# Designing a nanobody against an Asp23/Gls24 family protein

The target is an Asp23/Gls24 family envelope stress response protein from Micrococcales: MPSYRVTAAIGLLQPGVAAPDVLPQAVAVAESMTTVEAHDVAVVRGQARVTVRFQADDDQTARRVGWAVLARLDELADISGRSVTRRFGSRWYPVRAQT

The starting nanobody is: QVQLQESGGGLVQAGGSLTLSCAVSGLISSIYGMGWFRQAPGKEREFVAAIGSIAGKTYYTDSVKGRFTISRDNAKNTVFLQMNSLKPEDTAVYYCAADTDVLYGGADSEEGYDYWGQGTQVTVSS

The two are predicted to dock like this:
Amino acid sequence: MPSYRVTAAIGLLQPGVAAPDVLPQAVAVAESMTTVEAHDVAVVRGQARVTVRFQADDDQTARRVGWAVLARLDELADISGRSVTRRFGSRWYPVRAQT
Amino acid sequence: QVQLQESGGGLVQAGGSLTLSCAVSGLISSIYGMGWFRQAPGKEREFVAAIGSIAGKTYYTDSVKGRFTISRDNAKNTVFLQMNSLKPEDTAVYYCAADTDVLYGGADSEEGYDYWGQGTQVTVSS
């Protein structure tokens, strides 16, 4: 089953949101829809980034999962750098818009 | 090393409008968000509004929603608070604050803001 990854940069959190709760809430959305393979919060060049890796049958399903995760993150914080990627071998490629 | 300078405070009648400005200088690239807080006499300082730096998302305390608008002019490194339909209970010293800490806490948490202006007085007469 193909592996996909959704990523966003995280900025100022919504009032009342605690920083440790952000990743678990994003993961919970993905887990409600598919198998989550991994998740991480890392600081890259002074910017916090959330990543959730998950399984999906195809790009359309992956876009739905990725969008749901990103929507949840947007409820919790100021976010940018939204991406959904698919693993092919050792590399990750952007999920294309449906042609 | 961020410096903040508020301006635009003053006396205004209830129902009136006022625009506060916060000029930002120093290491601006480290800022994740900007906030406005206010402190009325005899009360604790409270959250008013905030704007995120990476996408410009805005947050407001309930009592000012629909009346106040926070905005940012990146070319001028200035954050604004447009205050409309002012009420006597809006009377306070207004403080501008900057958050340079990664994932410290919510926009309403004073502890997440590590740089503060000196404050500007807003007085709303009935």

All structures and binding outcomes here are computational predictions, and none comes from an assay.

## CDR2 and the target's D74–D78 stretch

Design 1 makes S53F and K57R in the binder's CDR2 (numbered sequentially). It is predicted to bind far less tightly than the starting nanobody, which remains the working design until a variant improves on it. Binder K57 forms a salt bridge with target D74 and hydrogen bonds to the backbone of D74 and A77, while binder S53 grazes target D78. Arginine keeps the charge in a different shape, and phenylalanine adds much bulk. The variant has no reliable bound model, so neither can be singled out.

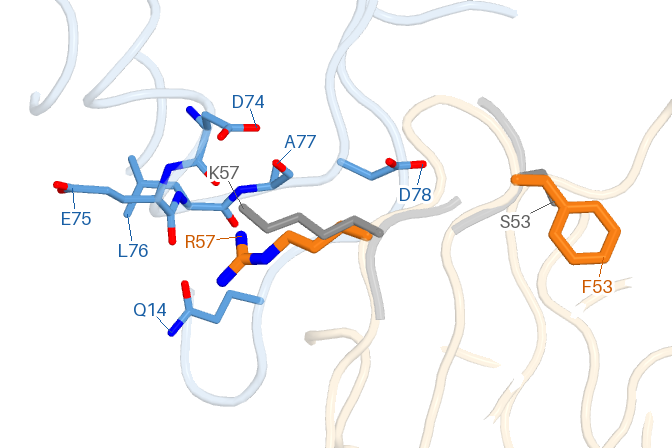
K57R and S53F overlaid on the earlier pose near target D74, A77 and D78, with old side chains gray, new ones orange and target residues blue. These views use one predicted model apiece and draw its polar contacts as dashes; the text counts only contacts that most of the models share.

Design 2 builds S53K, G56R and V102D into the working design. It is expected to be much the weaker binder. Binder S53 and G56 lie beside target D78, and V102 in CDR3 rests against target A48. Positive charges might seem to suit D78, but long side chains could crowd it, and aspartate is a poor partner for alanine. With the variant's placement uncertain, these remain guesses.

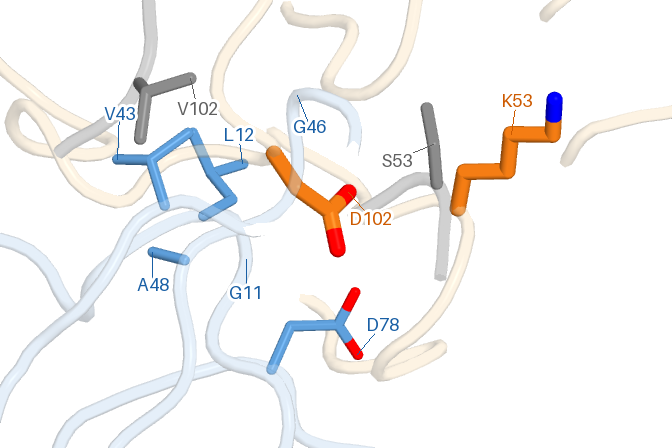
V102D and S53K overlaid on the earlier pose near target V43, A48 and D78.

Design 3 pairs K57L with V102T, and the predicted consequence for complex formation is a large loss. Leucine cannot reproduce lysine's polar bonds to target D74 and A77, and threonine brings a hydroxyl to the nonpolar contact with target A48. Either could matter, but no dependable complex emerges.

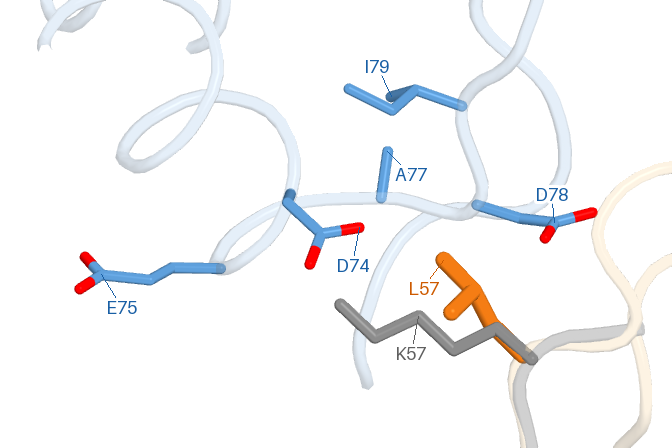
K57L overlaid on the earlier pose beside target D74, A77 and D78.

Design 4, the I51L and V102Y variant, is predicted to bind far less tightly than the working design. Binder I51 only brushes target L12, and leucine is chemically similar. Tyrosine is the bigger departure and may not fit against target A48, though the model is too uncertain to show this.

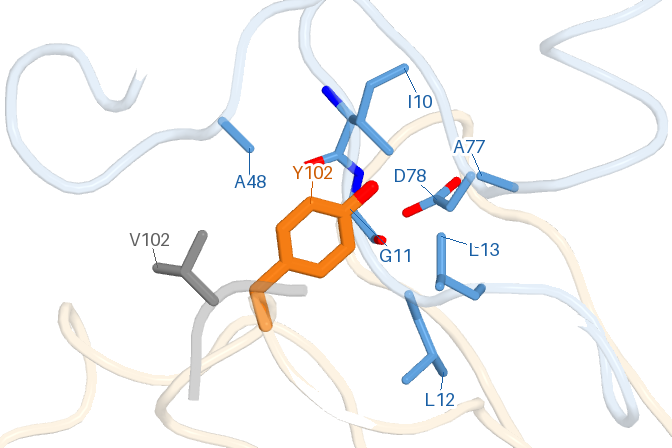
V102Y overlaid on the earlier pose near target I10, L13 and A48.

Design 5 introduces G52T, K57T and G105A. It is modelled as much the weaker binder. Binder G52 lies near target L12 and D78, and binder G105 near target L13 and V17. Replacing glycines restricts the loops, and T57 is probably too short to copy lysine's bonds to target D74. The new contacts cannot be assigned.

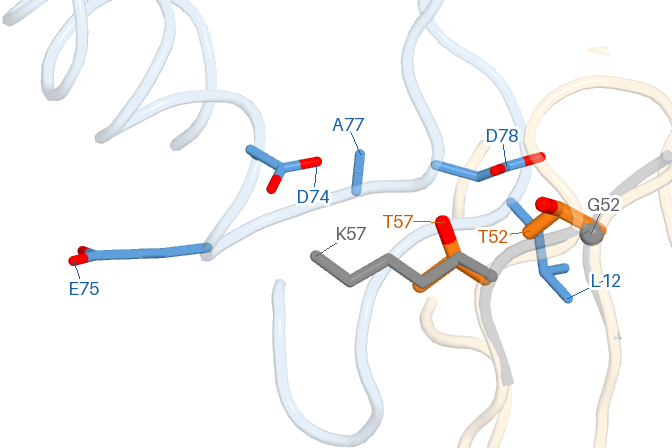
K57T and G52T overlaid on the earlier pose near target L12, D74 and D78.

## The target's strands and L12

Design 6 combines I54F, L103F and S109D, and the computed consequence for complex formation is a gain. Binder F54 covers the same strand surface as isoleucine, target A9–G11 and D78–S80, and keeps the backbone hydrogen bond to D78. Binder F103 retains target I10, L13 and A48 and also reaches A19, V22 and V41. Binder position 109 makes no lasting contact either way, and K57 loses its backbone bond to target D78. The rings plausibly fill these surfaces better, although no change is tested alone. All three enter the working design.

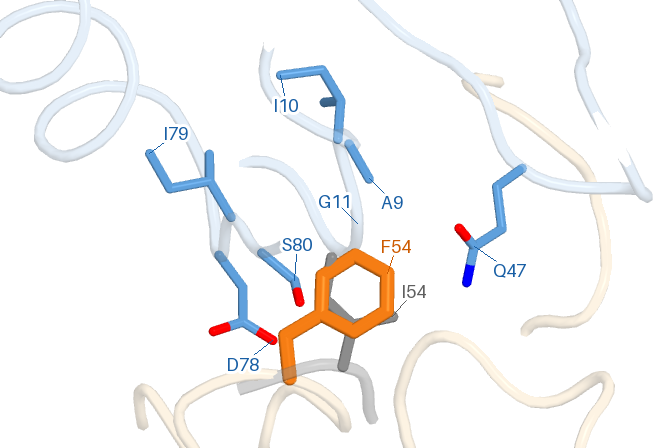
I54F against target A9–G11, Q47 and D78–S80.

Design 7, the I51L and D99R variant, is predicted to bind more tightly than the working design. Binder position 51 still skims target L12, and position 99 still leans on it despite the charge reversal, so these contacts do not explain the gain. Elsewhere, binder Y32, K57 and Y104 settle against target L12, A77 and A18, respectively. Y32 gives up its bond to target G46, and binder F103 its packing against target I10 and L13. Both changes are carried forward.

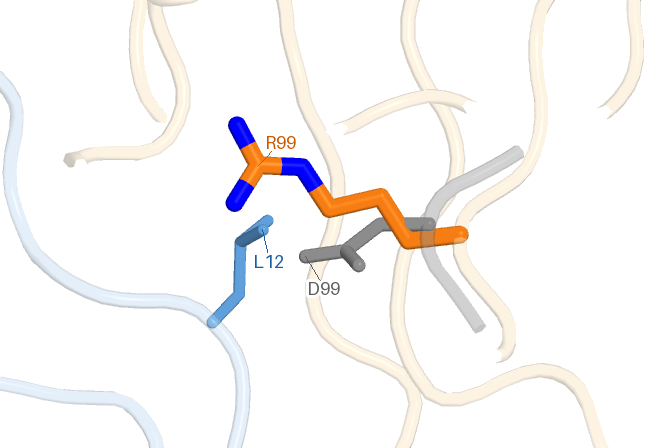
D99R beside target L12.

Design 8 is built with F54T and Y113V. It is expected to be by far the weaker binder. Binder F54 spans target A9–G11, Q47 and D78–S80, whereas threonine keeps only the S80 contact and the backbone bond to D78. Binder S53 also loses a backbone bond to that aspartate. Since binder Y113 has only a glancing contact with target L12 to lose, reduced coverage at 54 is the likelier cause.

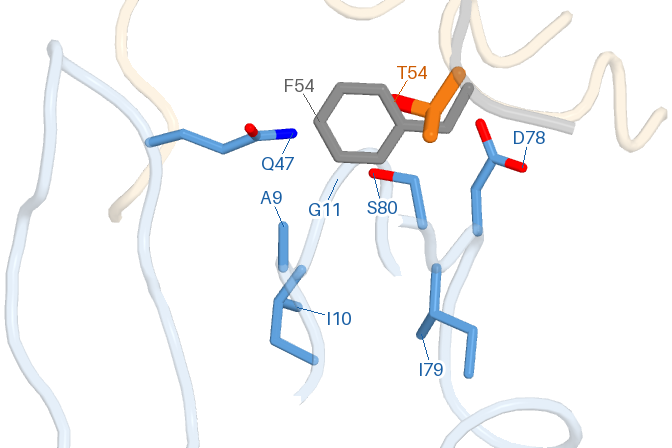
F54T against target A9–G11, Q47 and D78–S80.

Design 9 joins the reversal R99D to Y104N, with a loss in predicted complex formation. Binder D99 makes only faint contact with target L12, and Y32 also slips off that leucine. Binder Y104 lies against target A18 and P20 and bonds to A19 backbone to backbone, none of which asparagine maintains. Either site could account for the loss.

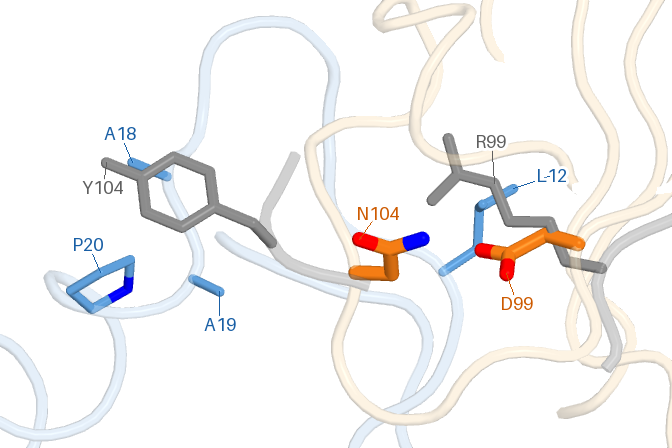
Y104N and R99D with target L12 and A18–P20.

Design 10, carrying Y32K, F54R and K57S, is computed to bind far less tightly than the working design. Charged side chains replace the rings of binder Y32, on target G11 and L12, and binder F54, on the strands. Serine also cannot form a salt bridge with target D74. No trustworthy pose is available to separate these effects.

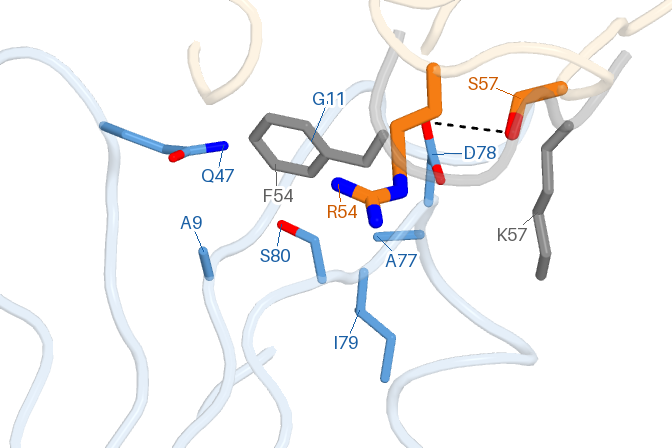
F54R and K57S near target A9, G11 and A77–S80.

## CDR3 and the target's L13–P20 stretch

Design 11 builds R99P and G105D into CDR3. It is predicted to be much the weaker binder. Binder R99 rests on target L12, and binder G105 lightly meets target L13 and V17. Proline removes the long side chain and constrains the backbone, which may reshape CDR3, but without a reliable complex the cause stays open.

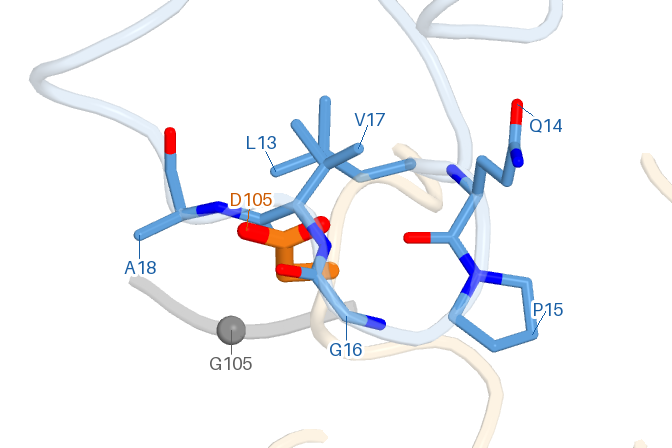
G105D overlaid on the earlier pose beside target L13–A18.

Design 12 makes F54N and A107T, and the expected consequence for complex formation is a large loss. Asparagine offers the target's strands a small polar group in place of a broad ring. Binder A107 nestles against target L12 and P15 and bonds to the L13 backbone, perhaps leaving little room for threonine. Both readings are inferences, as the variant cannot be placed with confidence.

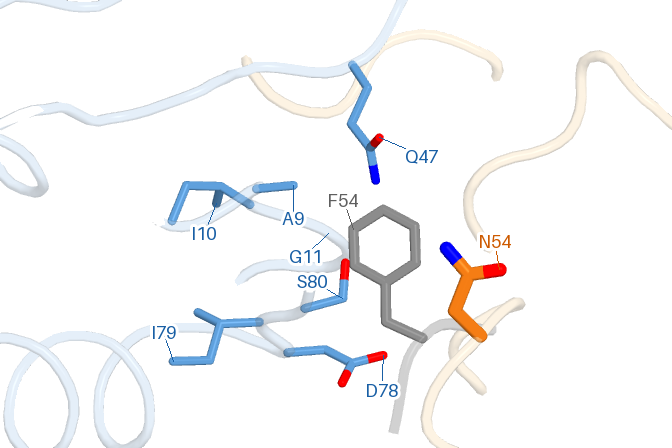
F54N near target A9–G11, Q47 and D78–S80.

Design 13, the L51I and G106K variant, is predicted to bind less tightly than the working design. Binder position 51 stays marginal to target L12. Binder G106 shares a backbone hydrogen bond with target V17, which lysine exchanges for packing. Binder Y104 also loses its hold on target A18 and A19, and binder R99 on target L12. Despite some new contacts elsewhere, this suggests a less favorable seating of CDR3.

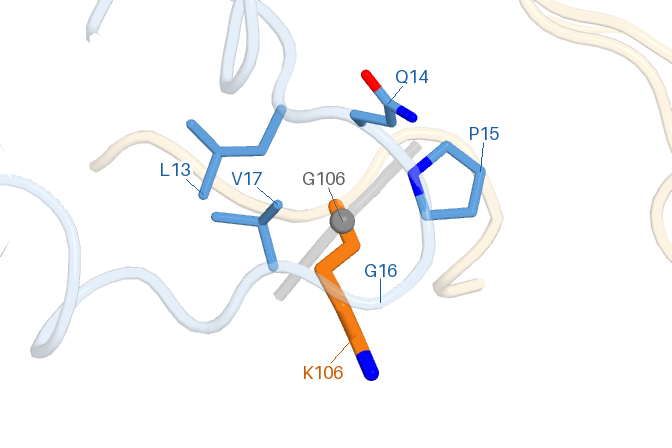
G106K beside target L13–V17.

Design 14 introduces Y59T, Y104W and G105D. It is modelled as much the weaker binder. Binder Y59 lies across target L12, Q14 and P15, a span threonine is unlikely to cover. The other changes enlarge the ring beside target A18 and P20 and add charge near V17. The bound arrangement is unresolved, and so is each change's share.

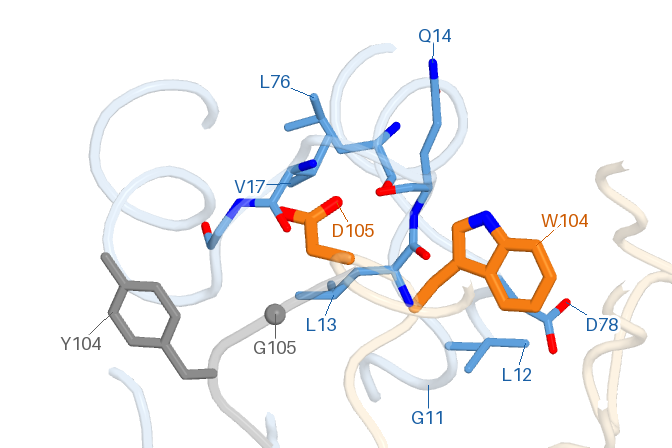
Y104W and G105D overlaid on the earlier pose near target L13, V17 and A18.

Design 15 pairs F103L with Y104F, making essentially no difference to predicted complex formation. Binder F103 by now only skims target L13 and A19, so leucine has little to lose. Binder F104 merely grazes target A19, giving up tyrosine's backbone bond there and its packing against A18 and P20. Those contacts therefore seem dispensable. The working design is unchanged.

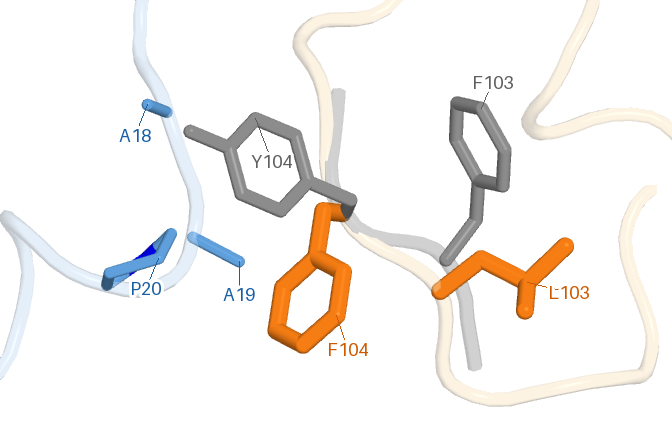
Y104F and F103L near target A18–P20.

## Polar contacts around the target's D78 and A19

Design 16, the K57H and G105D variant, is predicted to bind more tightly than the working design. Binder H57 replaces the salt bridge to target D74 with a hydrogen bond and packing, keeps the bond to A77, and, along with binder G56, gains a backbone bond to target D78. Binder D105 lies against target A18 and bonds to the A19 backbone, while binder Y104 lets go of that region. Aspartate often accepts backbone hydrogen bonds at the start of a helix, which may suit target A19. Both changes are kept, though the credit cannot be divided. G105D also appears in designs 11 and 14, so a losing combination does not condemn all its members.

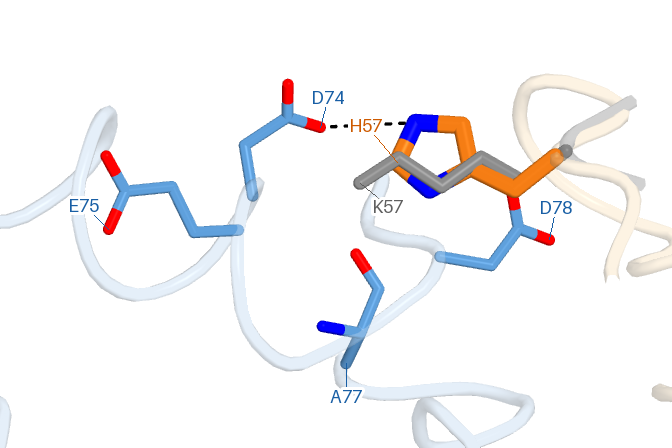
K57H beside target D74, E75, A77 and D78.

Design 17 is built from this working design with S53G and Y59S. It is expected to be much the weaker binder. Binder S53 bonds to target D78 through its backbone, which glycine may loosen, and serine lacks the ring that binder Y59 spreads over target L12–P15. No credible pose confirms either explanation.

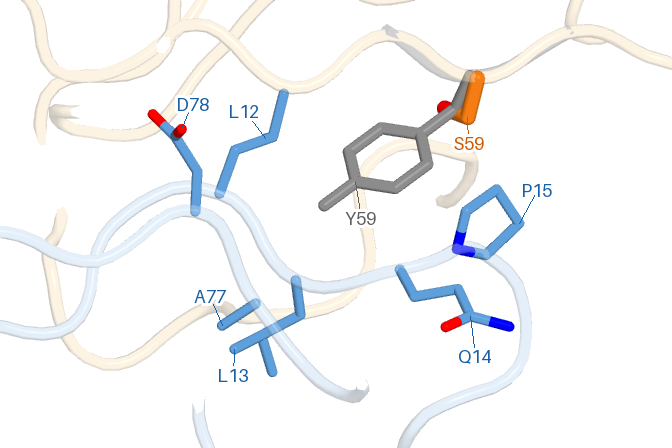
Y59S overlaid on the earlier pose beside target L12–P15.

Design 18 combines G52N, S53H and A55Y, and the computed consequence for complex formation is a large loss. These small binder residues belong to the turn around target D78, where S53 and A55 supply backbone bonds. Larger side chains may distort the turn, although their contacts cannot be reliably modelled.

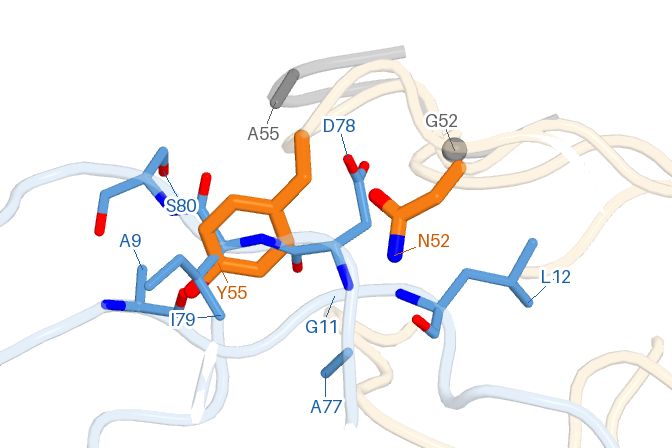
A55Y and G52N overlaid on the earlier pose near target L12 and A77–S80.

Design 19, carrying Y32R, R99A and D105T, is predicted to bind far less tightly than the working design. Binder R32 bonds to the backbone of target G46 instead of covering G11 and L12, and binder A99 hardly reaches that leucine. Binder T105 drops the contacts with target A18 and A19, while framework F47 leaves target P15. The loss plausibly reflects several sites loosening together.

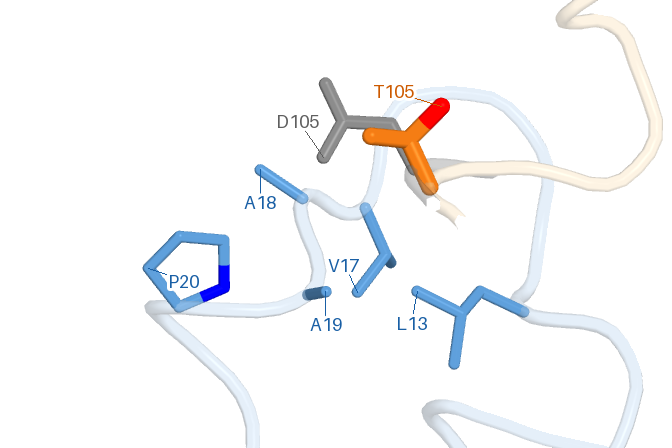
D105T near target L13 and V17–P20.

## The interface as a whole

The best design is design 16, which carries I51L, I54F, K57H, D99R, L103F, G105D and S109D and is predicted to bind far more tightly than the start: QVQLQESGGGLVQAGGSLTLSCAVSGLISSIYGMGWFRQAPGKEREFVAALGSFAGHTYYTDSVKGRFTISRDNAKNTVFLQMNSLKPEDTAVYYCAARTDVFYDGADDEEGYDYWGQGTQVTVSS

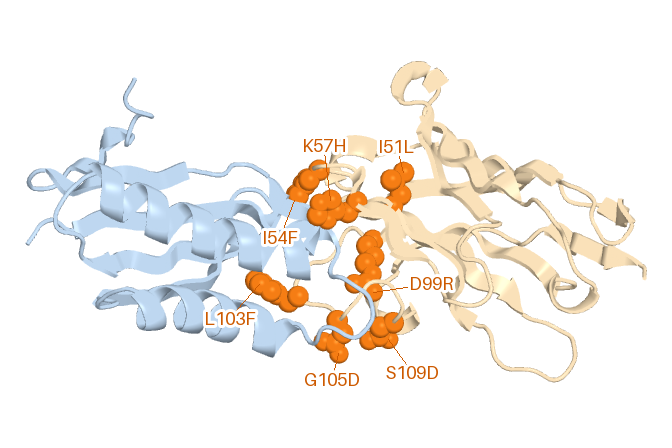
The final complex, with the target pale blue, the binder pale orange and side chains that differ from the start as orange spheres.

The predictions favor a large hydrophobic side chain at binder position 54, such as phenylalanine, across target A9–G11 and D78–S80. Around it, they favor small residues at 52, 53, 55 and 56, in a turn whose backbone bonds to target D78. Histidine at binder 57 suits target D74 and A77 without needing a salt bridge.

Around target L12–P15, the favored binder keeps the rings of Y32, F47 and Y59 and the long side chain of R99. Its G106, A107 and D108 bond to the target loop's backbone, and its D105 to that of target A19. Binder V102 and F103 meet the target's V41–A48 region, with some latitude among hydrophobic residues at binder 103 and 104.

The predictions disfavor small polar residues at binder 54 or 59, charge at 32 or 54, and added bulk in the CDR2 turn or at 106 and 107. Because every design alters several positions, each of these preferences is an inference from combined changes.